Client: My target is a YCII-related domain-containing protein from Kribbella. What is the site like?

Consultant: It is mostly one helical face, where small alanines lie among acidic side chains, with a neighbouring patch of proline, glutamine and alanine. All structures and binding effects here are computed from modelled interfaces, not measured.

Client: The target sequence is: MSTPPRPGMESLTLILLSRPDNPPDLPEAESDAIQEAHLAFLDQQRANGVMGAAGPFRDQDDQTLRGLCVYRVGIEEARQYAAQDPAVQAGILIAEPLTWWFREGEIQLG

The starting design, a 76-residue minibinder, is: SRLDGLNSEEQERTFQQVAARMKEVLPPSHVEVFAAGLRRLFEQTGSLKEALEAMTAVAERVGKEGLAAVFREFLQ

This is the structural model for those sequences.
Amino acid sequence: MSTPPRPGMESLTLILLSRPDNPPDLPEAESDAIQEAHLAFLDQQRANGVMGAAGPFRDQDDQTLRGLCVYRVGIEEARQYAAQDPAVQAGILIAEPLTWWFREGEIQLG
Amino acid sequence: SRLDGLNSEEQERTFQQVAARMKEVLPPSHVEVFAAGLRRLFEQTGSLKEALEAMTAVAERVGKEGLAAVFREFLQ
């Protein structure tokens, strides 16, 4: 359940993708396959209109932080989508949903 | 194996056959993801056999045994 934003504000749901503390040790071929399935999943989420942006982090001090996905749906629905990510199912990424408020019009997703 | 030496038309036919079999064991949205993932992995590796082997392992890891069985059919 999410709190509706105050007048003059909008919200989006962020899915923070991070590396777990004890990731499985996978053969390179399997790791590559999960990565390609993960990218295909993100493409599908964009094509279905539920996700407006996604990308990896760069230059962050905390290298366990891997990427961010920006969803147009509420936090519980976004959580359900993120749980279908093959990388999350395989245990190489953790998805943490966050409701993000910002001033109306400051973010334009394509 | 019959996966070796396929031309591009044969490769495309194989992708369509795999996707059709996936539809028998997965919801449509999941078929789309794994079919695209397989195609992306083939583009990366250049080997349909290697792509199917790796995707089988992923399917097993994520608990999608029906999907793993479909991939194994094409590896025989």

Does phenylalanine in place of the binder's Met55 impair binding?

Consultant: Yes, predicted binding is badly impaired. Met55, on binder helix 3, rests against target Ala33, and the ring reaches target Ala37 as well. However, binder Ser29 loses its backbone hydrogen bond to target Gln44, and binder Arg40 loses its salt bridge to target Glu36 and its contact with Leu39. Fitting the ring may shift helix 2. The starting design remains the parent, the best design so far and the basis of the next mutant.

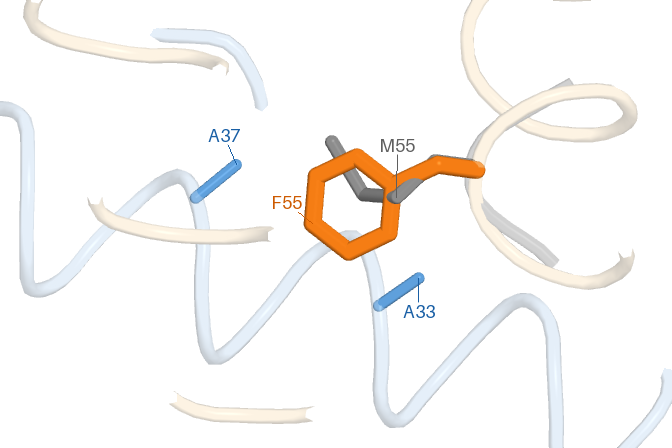
Phenylalanine in place of Met55 beside target Ala33 and Ala37, with the old side chain gray, the new one orange and target residues blue. In every panel, a dashed line is a polar contact in that particular model; the text counts only contacts that most of the models share.

Client: What happens to binding if we go with proline in place of Ser29?

Consultant: It is predicted to improve. Ser29, on helix 2, makes a backbone hydrogen bond to target Gln44, which proline only grazes, while binder Phe34 gains contact with target Pro86. Proline restricts the backbone and may steady this end of the helix. This mutant becomes the parent.

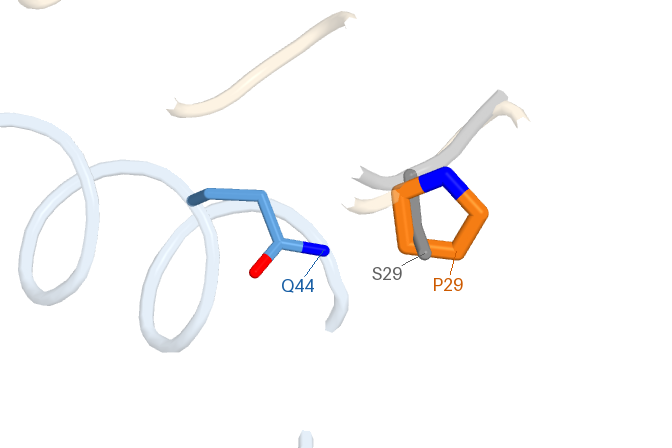
Proline in place of Ser29, beside target Gln44.

Client: Give a verdict on glycine in place of Met55: tighter, looser, or same binding?

Consultant: Much looser, by prediction. Methionine covers target Ala33, whereas the mutant has no reliable modelled position. Glycine removes the side chain and tends to destabilize helices, and either could matter.

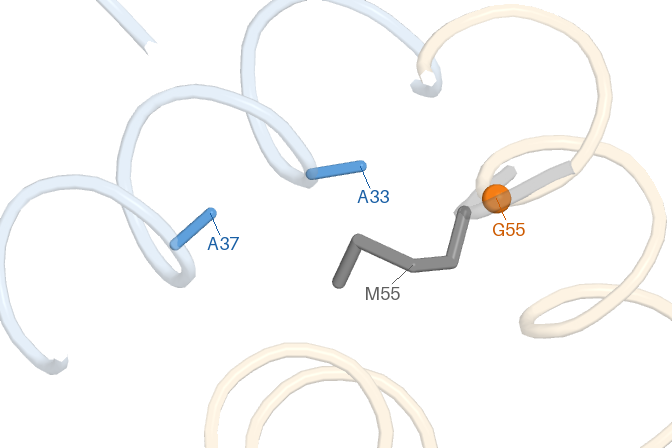
Glycine in place of Met55, beside target Ala33 and Ala37.

Client: Rate phenylalanine in place of Arg61 as positive, negative, or null for affinity.

Consultant: Strongly negative, the predictions say. Arg61, on helix 3, lies against target Leu26, Glu30 and Ala90 and forms a salt bridge with that glutamate. The mutant cannot be placed with confidence, but a neutral ring could not keep the charge pair, a plausible cost.

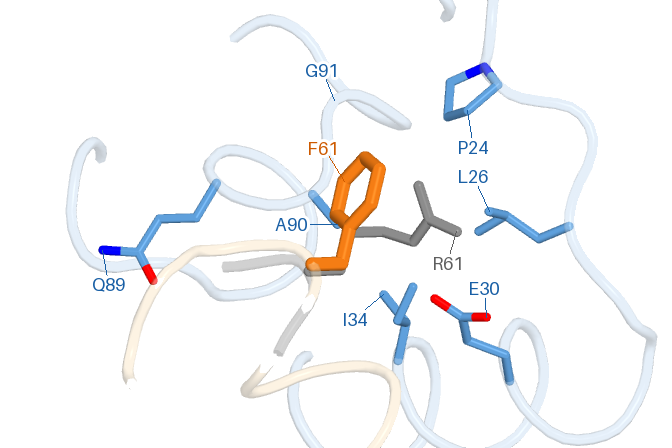
Phenylalanine in place of Arg61, overlaid on the parent's pose near target Leu26, Glu30 and Ala90.

Client: Would you expect lysine in place of Glu32, with methionine in place of Val58, to loosen the binder's hold?

Consultant: Yes, the computed hold loosens greatly. Glu32, on helix 2, brushes target Gln44, and lysine finds no lasting partner. On helix 3, methionine keeps valine's contacts with target Ala33 and Ile34, but binder Met55 loses touch with that alanine. The longer chain may crowd its neighbour, though either substitution could be responsible.

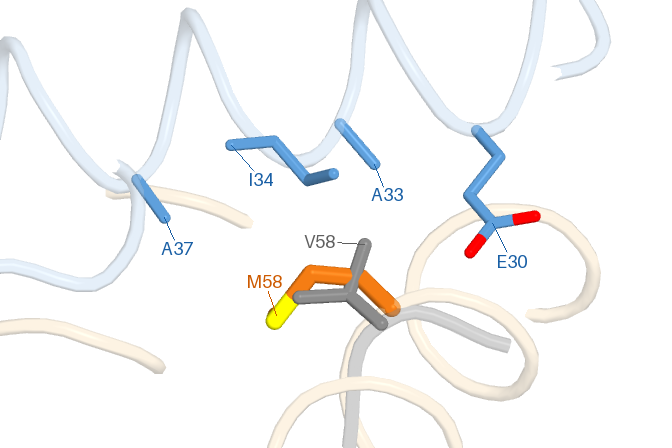
Methionine in place of Val58, near target Ala33 and Ile34.

Client: Does tyrosine in place of Arg40, with serine in place of Val62, impair binding?

Consultant: Yes, severely, in the prediction. Arg40, on helix 2, forms salt bridges with target Glu36 and Asp43 and lies along Leu39 and Ala40. Val62, on helix 3, meets target Gln89 and Ala90. The mutant's placement is uncertain; losing the positive charge, the nonpolar packing or both may explain the drop.

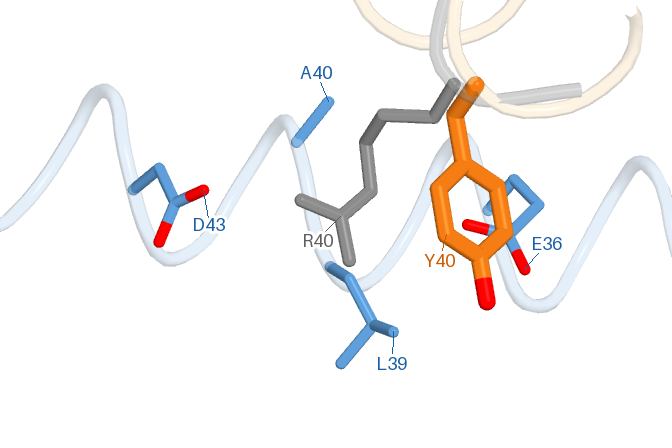
Tyrosine in place of Arg40, overlaid on the parent's pose near target Glu36, Leu39, Ala40 and Asp43.

Client: What happens with phenylalanine in place of the binder's Gln44?

Consultant: Predicted binding gets much weaker. This helix 2 glutamine donates a hydrogen bond to target Glu36. No dependable arrangement emerges for the mutant, but a nonpolar ring cannot supply that bond and probably suits the acidic surroundings poorly.

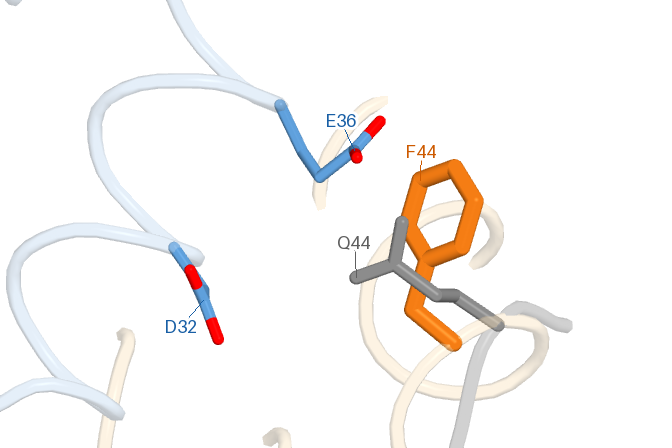
Phenylalanine in place of binder Gln44, overlaid on the parent's pose near target Asp32 and Glu36.

Client: Your verdict on tryptophan in place of Met55 plus methionine in place of Val58: tighter, looser, or the same?

Consultant: Far looser, as modelled. Both original residues touch target Ala33, and Val58 also meets target Ile34. Two larger side chains may overfill that space, though there is no trustworthy structure to confirm it.

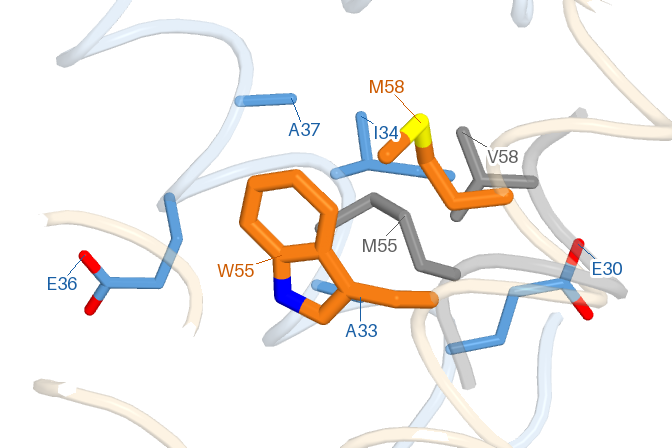
Tryptophan in place of Met55 and methionine in place of Val58, near target Ala33, Ile34 and Ala37.

Client: How do you rate arginine in place of Ala57 for affinity?

Consultant: Negative, most likely, going by the prediction. Alanine and arginine both sit against target Glu30 from helix 3, and no salt bridge appears despite the opposite charges. The contacts do not explain the loss.

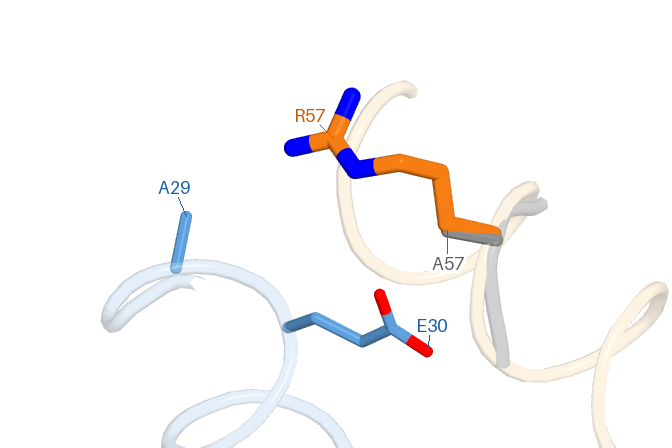
Arginine in place of Ala57, beside target Ala29 and Glu30.

Client: Would you expect phenylalanine in place of Met55 to loosen the hold of the current parent, which carries Pro29?

Consultant: No, it is predicted to tighten it. The ring again adds target Ala37 to methionine's contact with Ala33. This time binder Arg40 keeps its salt bridges and gives up only its contact with target Ala40. The two parents differ only at position 29, so proline seems to let the binder accommodate the ring. A substitution's value can depend on the rest of the sequence. The parent now carries Pro29 and Phe55.

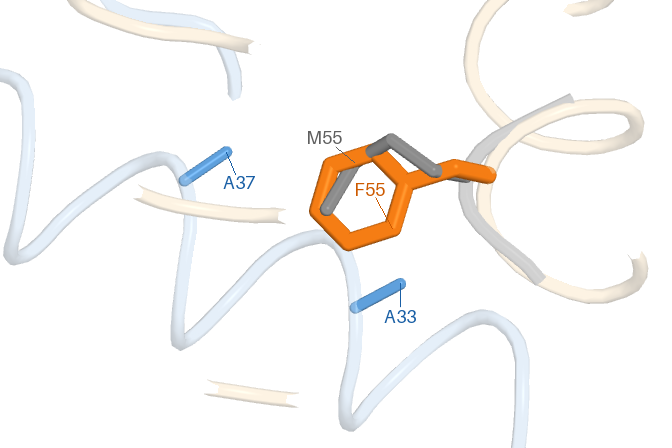
Phenylalanine in place of Met55, beside target Ala33 and Ala37.

Client: Does asparagine in place of Glu32, with valine in place of Ala54, impair binding?

Consultant: Yes, computed binding falls sharply. In this parent, Glu32 lies against target Gln44 and hydrogen-bonds to it, while asparagine makes no stable contact. Valine, on helix 3, adds target Glu30 to alanine's contact with Ala29. Elsewhere, binder Pro29 loses the backbone hydrogen bond it makes to target Gln44 in this parent, and binder Val33 and Arg40 part from target Pro86 and Leu39, respectively. Either substitution might unseat helix 2.

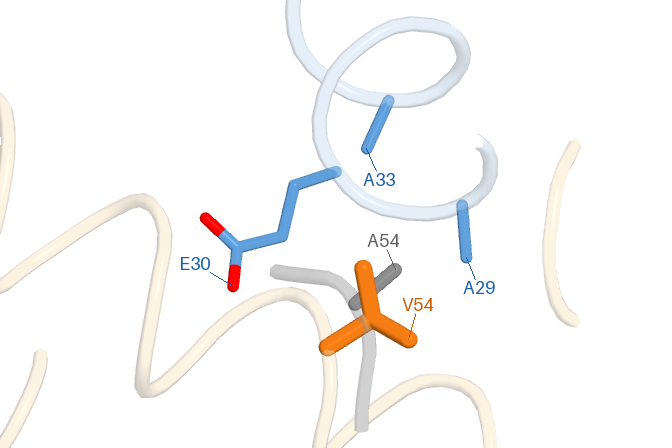
Valine in place of Ala54, near target Ala29, Glu30 and Ala33.

Client: What happens if we go with alanine in place of Gly37?

Consultant: Binding is expected to get far weaker. Gly37, on helix 2, skims target Glu36, Ala37 and Ala40, and alanine presses on the first two. Binder Val33 trades target Pro86 for Ala40, binder Val58 trades target Ala33 for Glu30, and binder Phe55 loses target Ala37. The helices apparently approach so closely that one methyl group disturbs the fit.

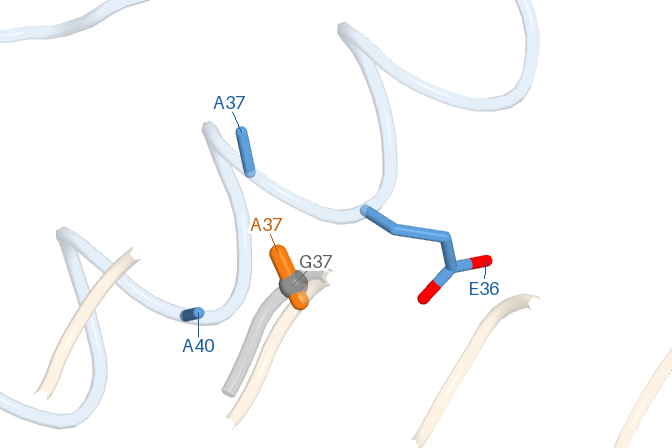
Alanine in place of binder Gly37, facing target Glu36, Ala37 and Ala40.

Client: Give a verdict on phenylalanine in place of Arg61 in this parent.

Consultant: Much looser again, by prediction. Arginine still touches target Leu26 and Ala90 and pairs with Glu30, and the mutant again lacks a convincing placement. The same result in two parents suggests that arginine's charge or flexible reach matters.

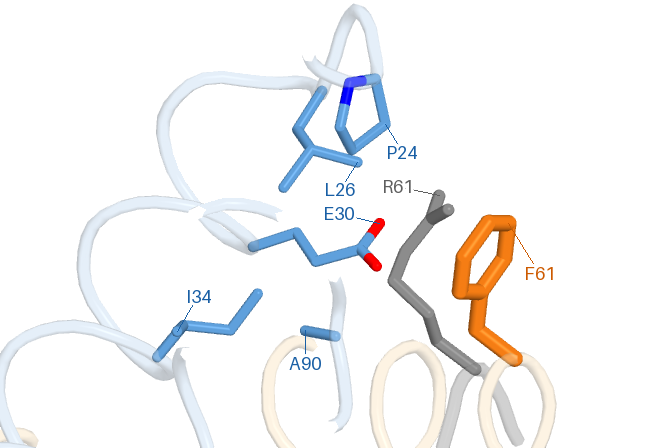
Phenylalanine in place of Arg61, overlaid on the parent's pose near target Leu26, Glu30 and Ala90.

Client: Rate aspartate in place of His30, with lysine in place of the binder's Gln44: positive, negative, or null?

Consultant: Positive for predicted affinity. His30, on helix 2, hydrogen-bonds to target Gln84, whereas aspartate has no consistent partner. Binder Gln44 only just reaches target Glu36 in this parent, and lysine forms a salt bridge with it. That pair plausibly drives the gain, but neither substitution appears alone. Both join the parent.

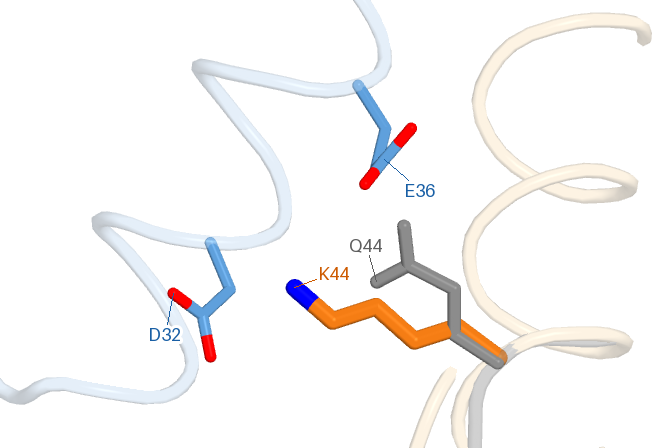
Lysine in place of binder Gln44, near target Asp32 and Glu36.

Client: Would you expect valine in place of Gly37, with lysine in place of Arg40, to loosen the hold?

Consultant: Yes, the modelled hold loosens a great deal. Valine pushes against target Glu36 and Ala37, where glycine hardly makes contact. Lysine still touches target Glu36 but loses arginine's salt bridges to Glu36 and Asp43 and its contact with Leu39. Binder Glu32 and Val33 also let go of target Gln44 and Phe41, respectively. Crowding and shorter reach may both contribute.

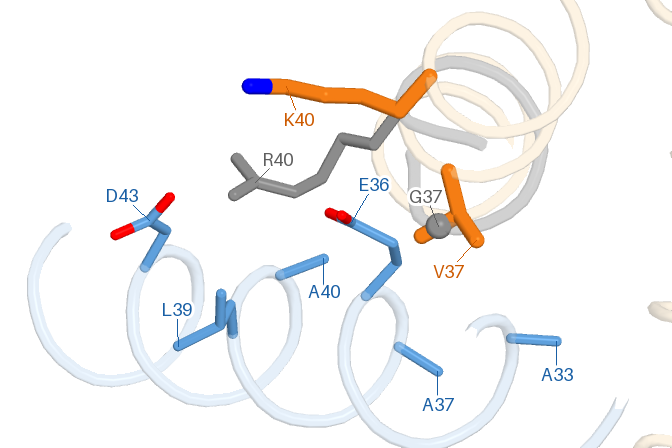
Valine in place of Gly37 and lysine in place of Arg40, near target Glu36, Ala37, Leu39 and Asp43.

Client: Does tryptophan in place of Phe55, with tyrosine in place of Arg61, impair binding?

Consultant: Yes, a large loss is predicted. Tryptophan keeps the contacts with target Ala33 and Ala37. Tyrosine retains target Leu26 and Ala90, adds Pro24 and hydrogen-bonds to the Ala90 backbone, but forfeits the salt bridge to Glu30. Binder Val58 shifts from target Ala33 to Glu30. The added contacts seem unable to offset the missing charge, the bulkier ring at 55, or both.

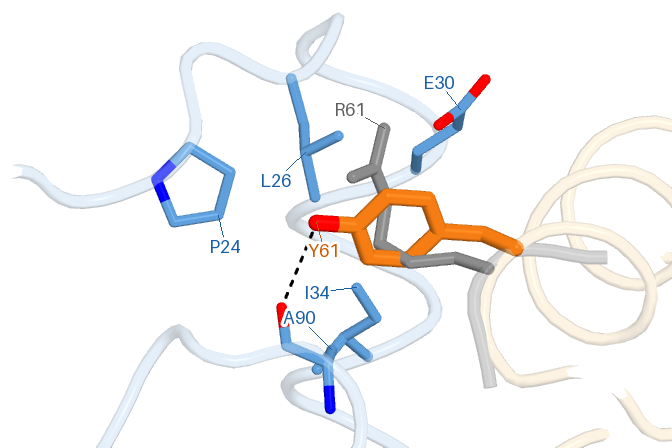
Tyrosine in place of Arg61, near target Pro24, Leu26, Glu30 and Ala90.

Client: What happens with leucine in place of Ala36 and proline in place of Leu41?

Consultant: Computed binding gets much weaker. Leucine settles against target Ala40, which alanine scarcely reaches, while proline keeps Leu41's contact with target Glu36 but loses Ala33. Binder Pro29 loses its hydrogen bond to target Gln44, and binder Val33 and Arg40 no longer pack against target Pro86 and Glu36, respectively. Proline this far into helix 2 probably distorts it, though the leucine may share the blame.

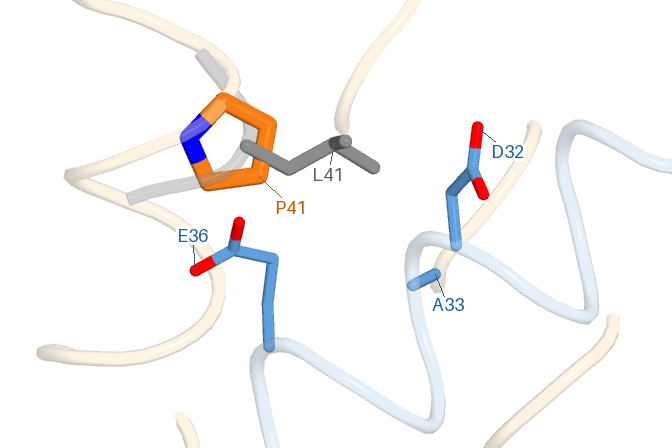
Proline in place of Leu41, near target Asp32, Ala33 and Glu36.

Client: Which design comes out best overall?

Consultant: The one carrying Pro29, Asp30, Lys44 and Phe55. It is predicted to bind far better than the start, with a confidently modelled interface. Its sequence is: SRLDGLNSEEQERTFQQVAARMKEVLPPPDVEVFAAGLRRLFEKTGSLKEALEAFTAVAERVGKEGLAAVFREFLQ

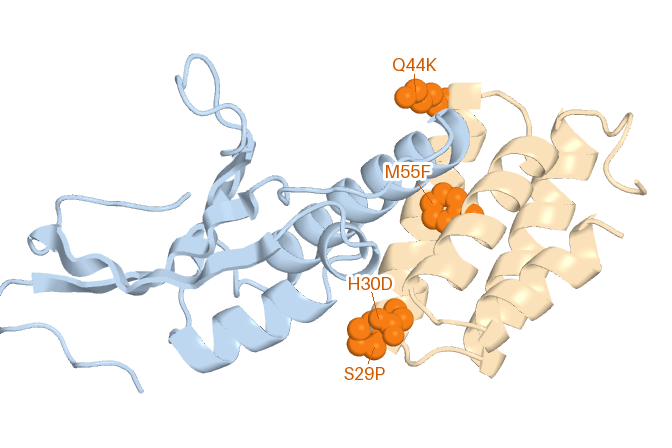
The final complex, with the target pale blue, the binder pale orange and side chains that differ from the start as orange spheres.

Client: So what does this target want from a binder?

Consultant: The predictions favor positive charges around a closely fitted nonpolar centre. Binder Arg40 pairs with target Glu36 and Asp43, binder Lys44 with target Glu36, and binder Arg61 with target Glu30. Between them, binder Leu41, Phe55 and Val58 cover the target's Ala33, Ile34 and Ala37, with phenylalanine favored only alongside Pro29. Binder Gly37 appears to allow the close approach. Further along, binder Glu32 hydrogen-bonds to target Gln44, and binder Val33 and Phe34 meet target Pro86.

In the binder, the predictions disfavor aromatic rings at 44 and 61, added bulk at 37, glycine at 55 and arginine at 57. More tentatively, because these substitutions come only in pairs, they argue against replacing Glu32 or Arg40, lengthening Val58, or putting tryptophan at 55 or proline at 41.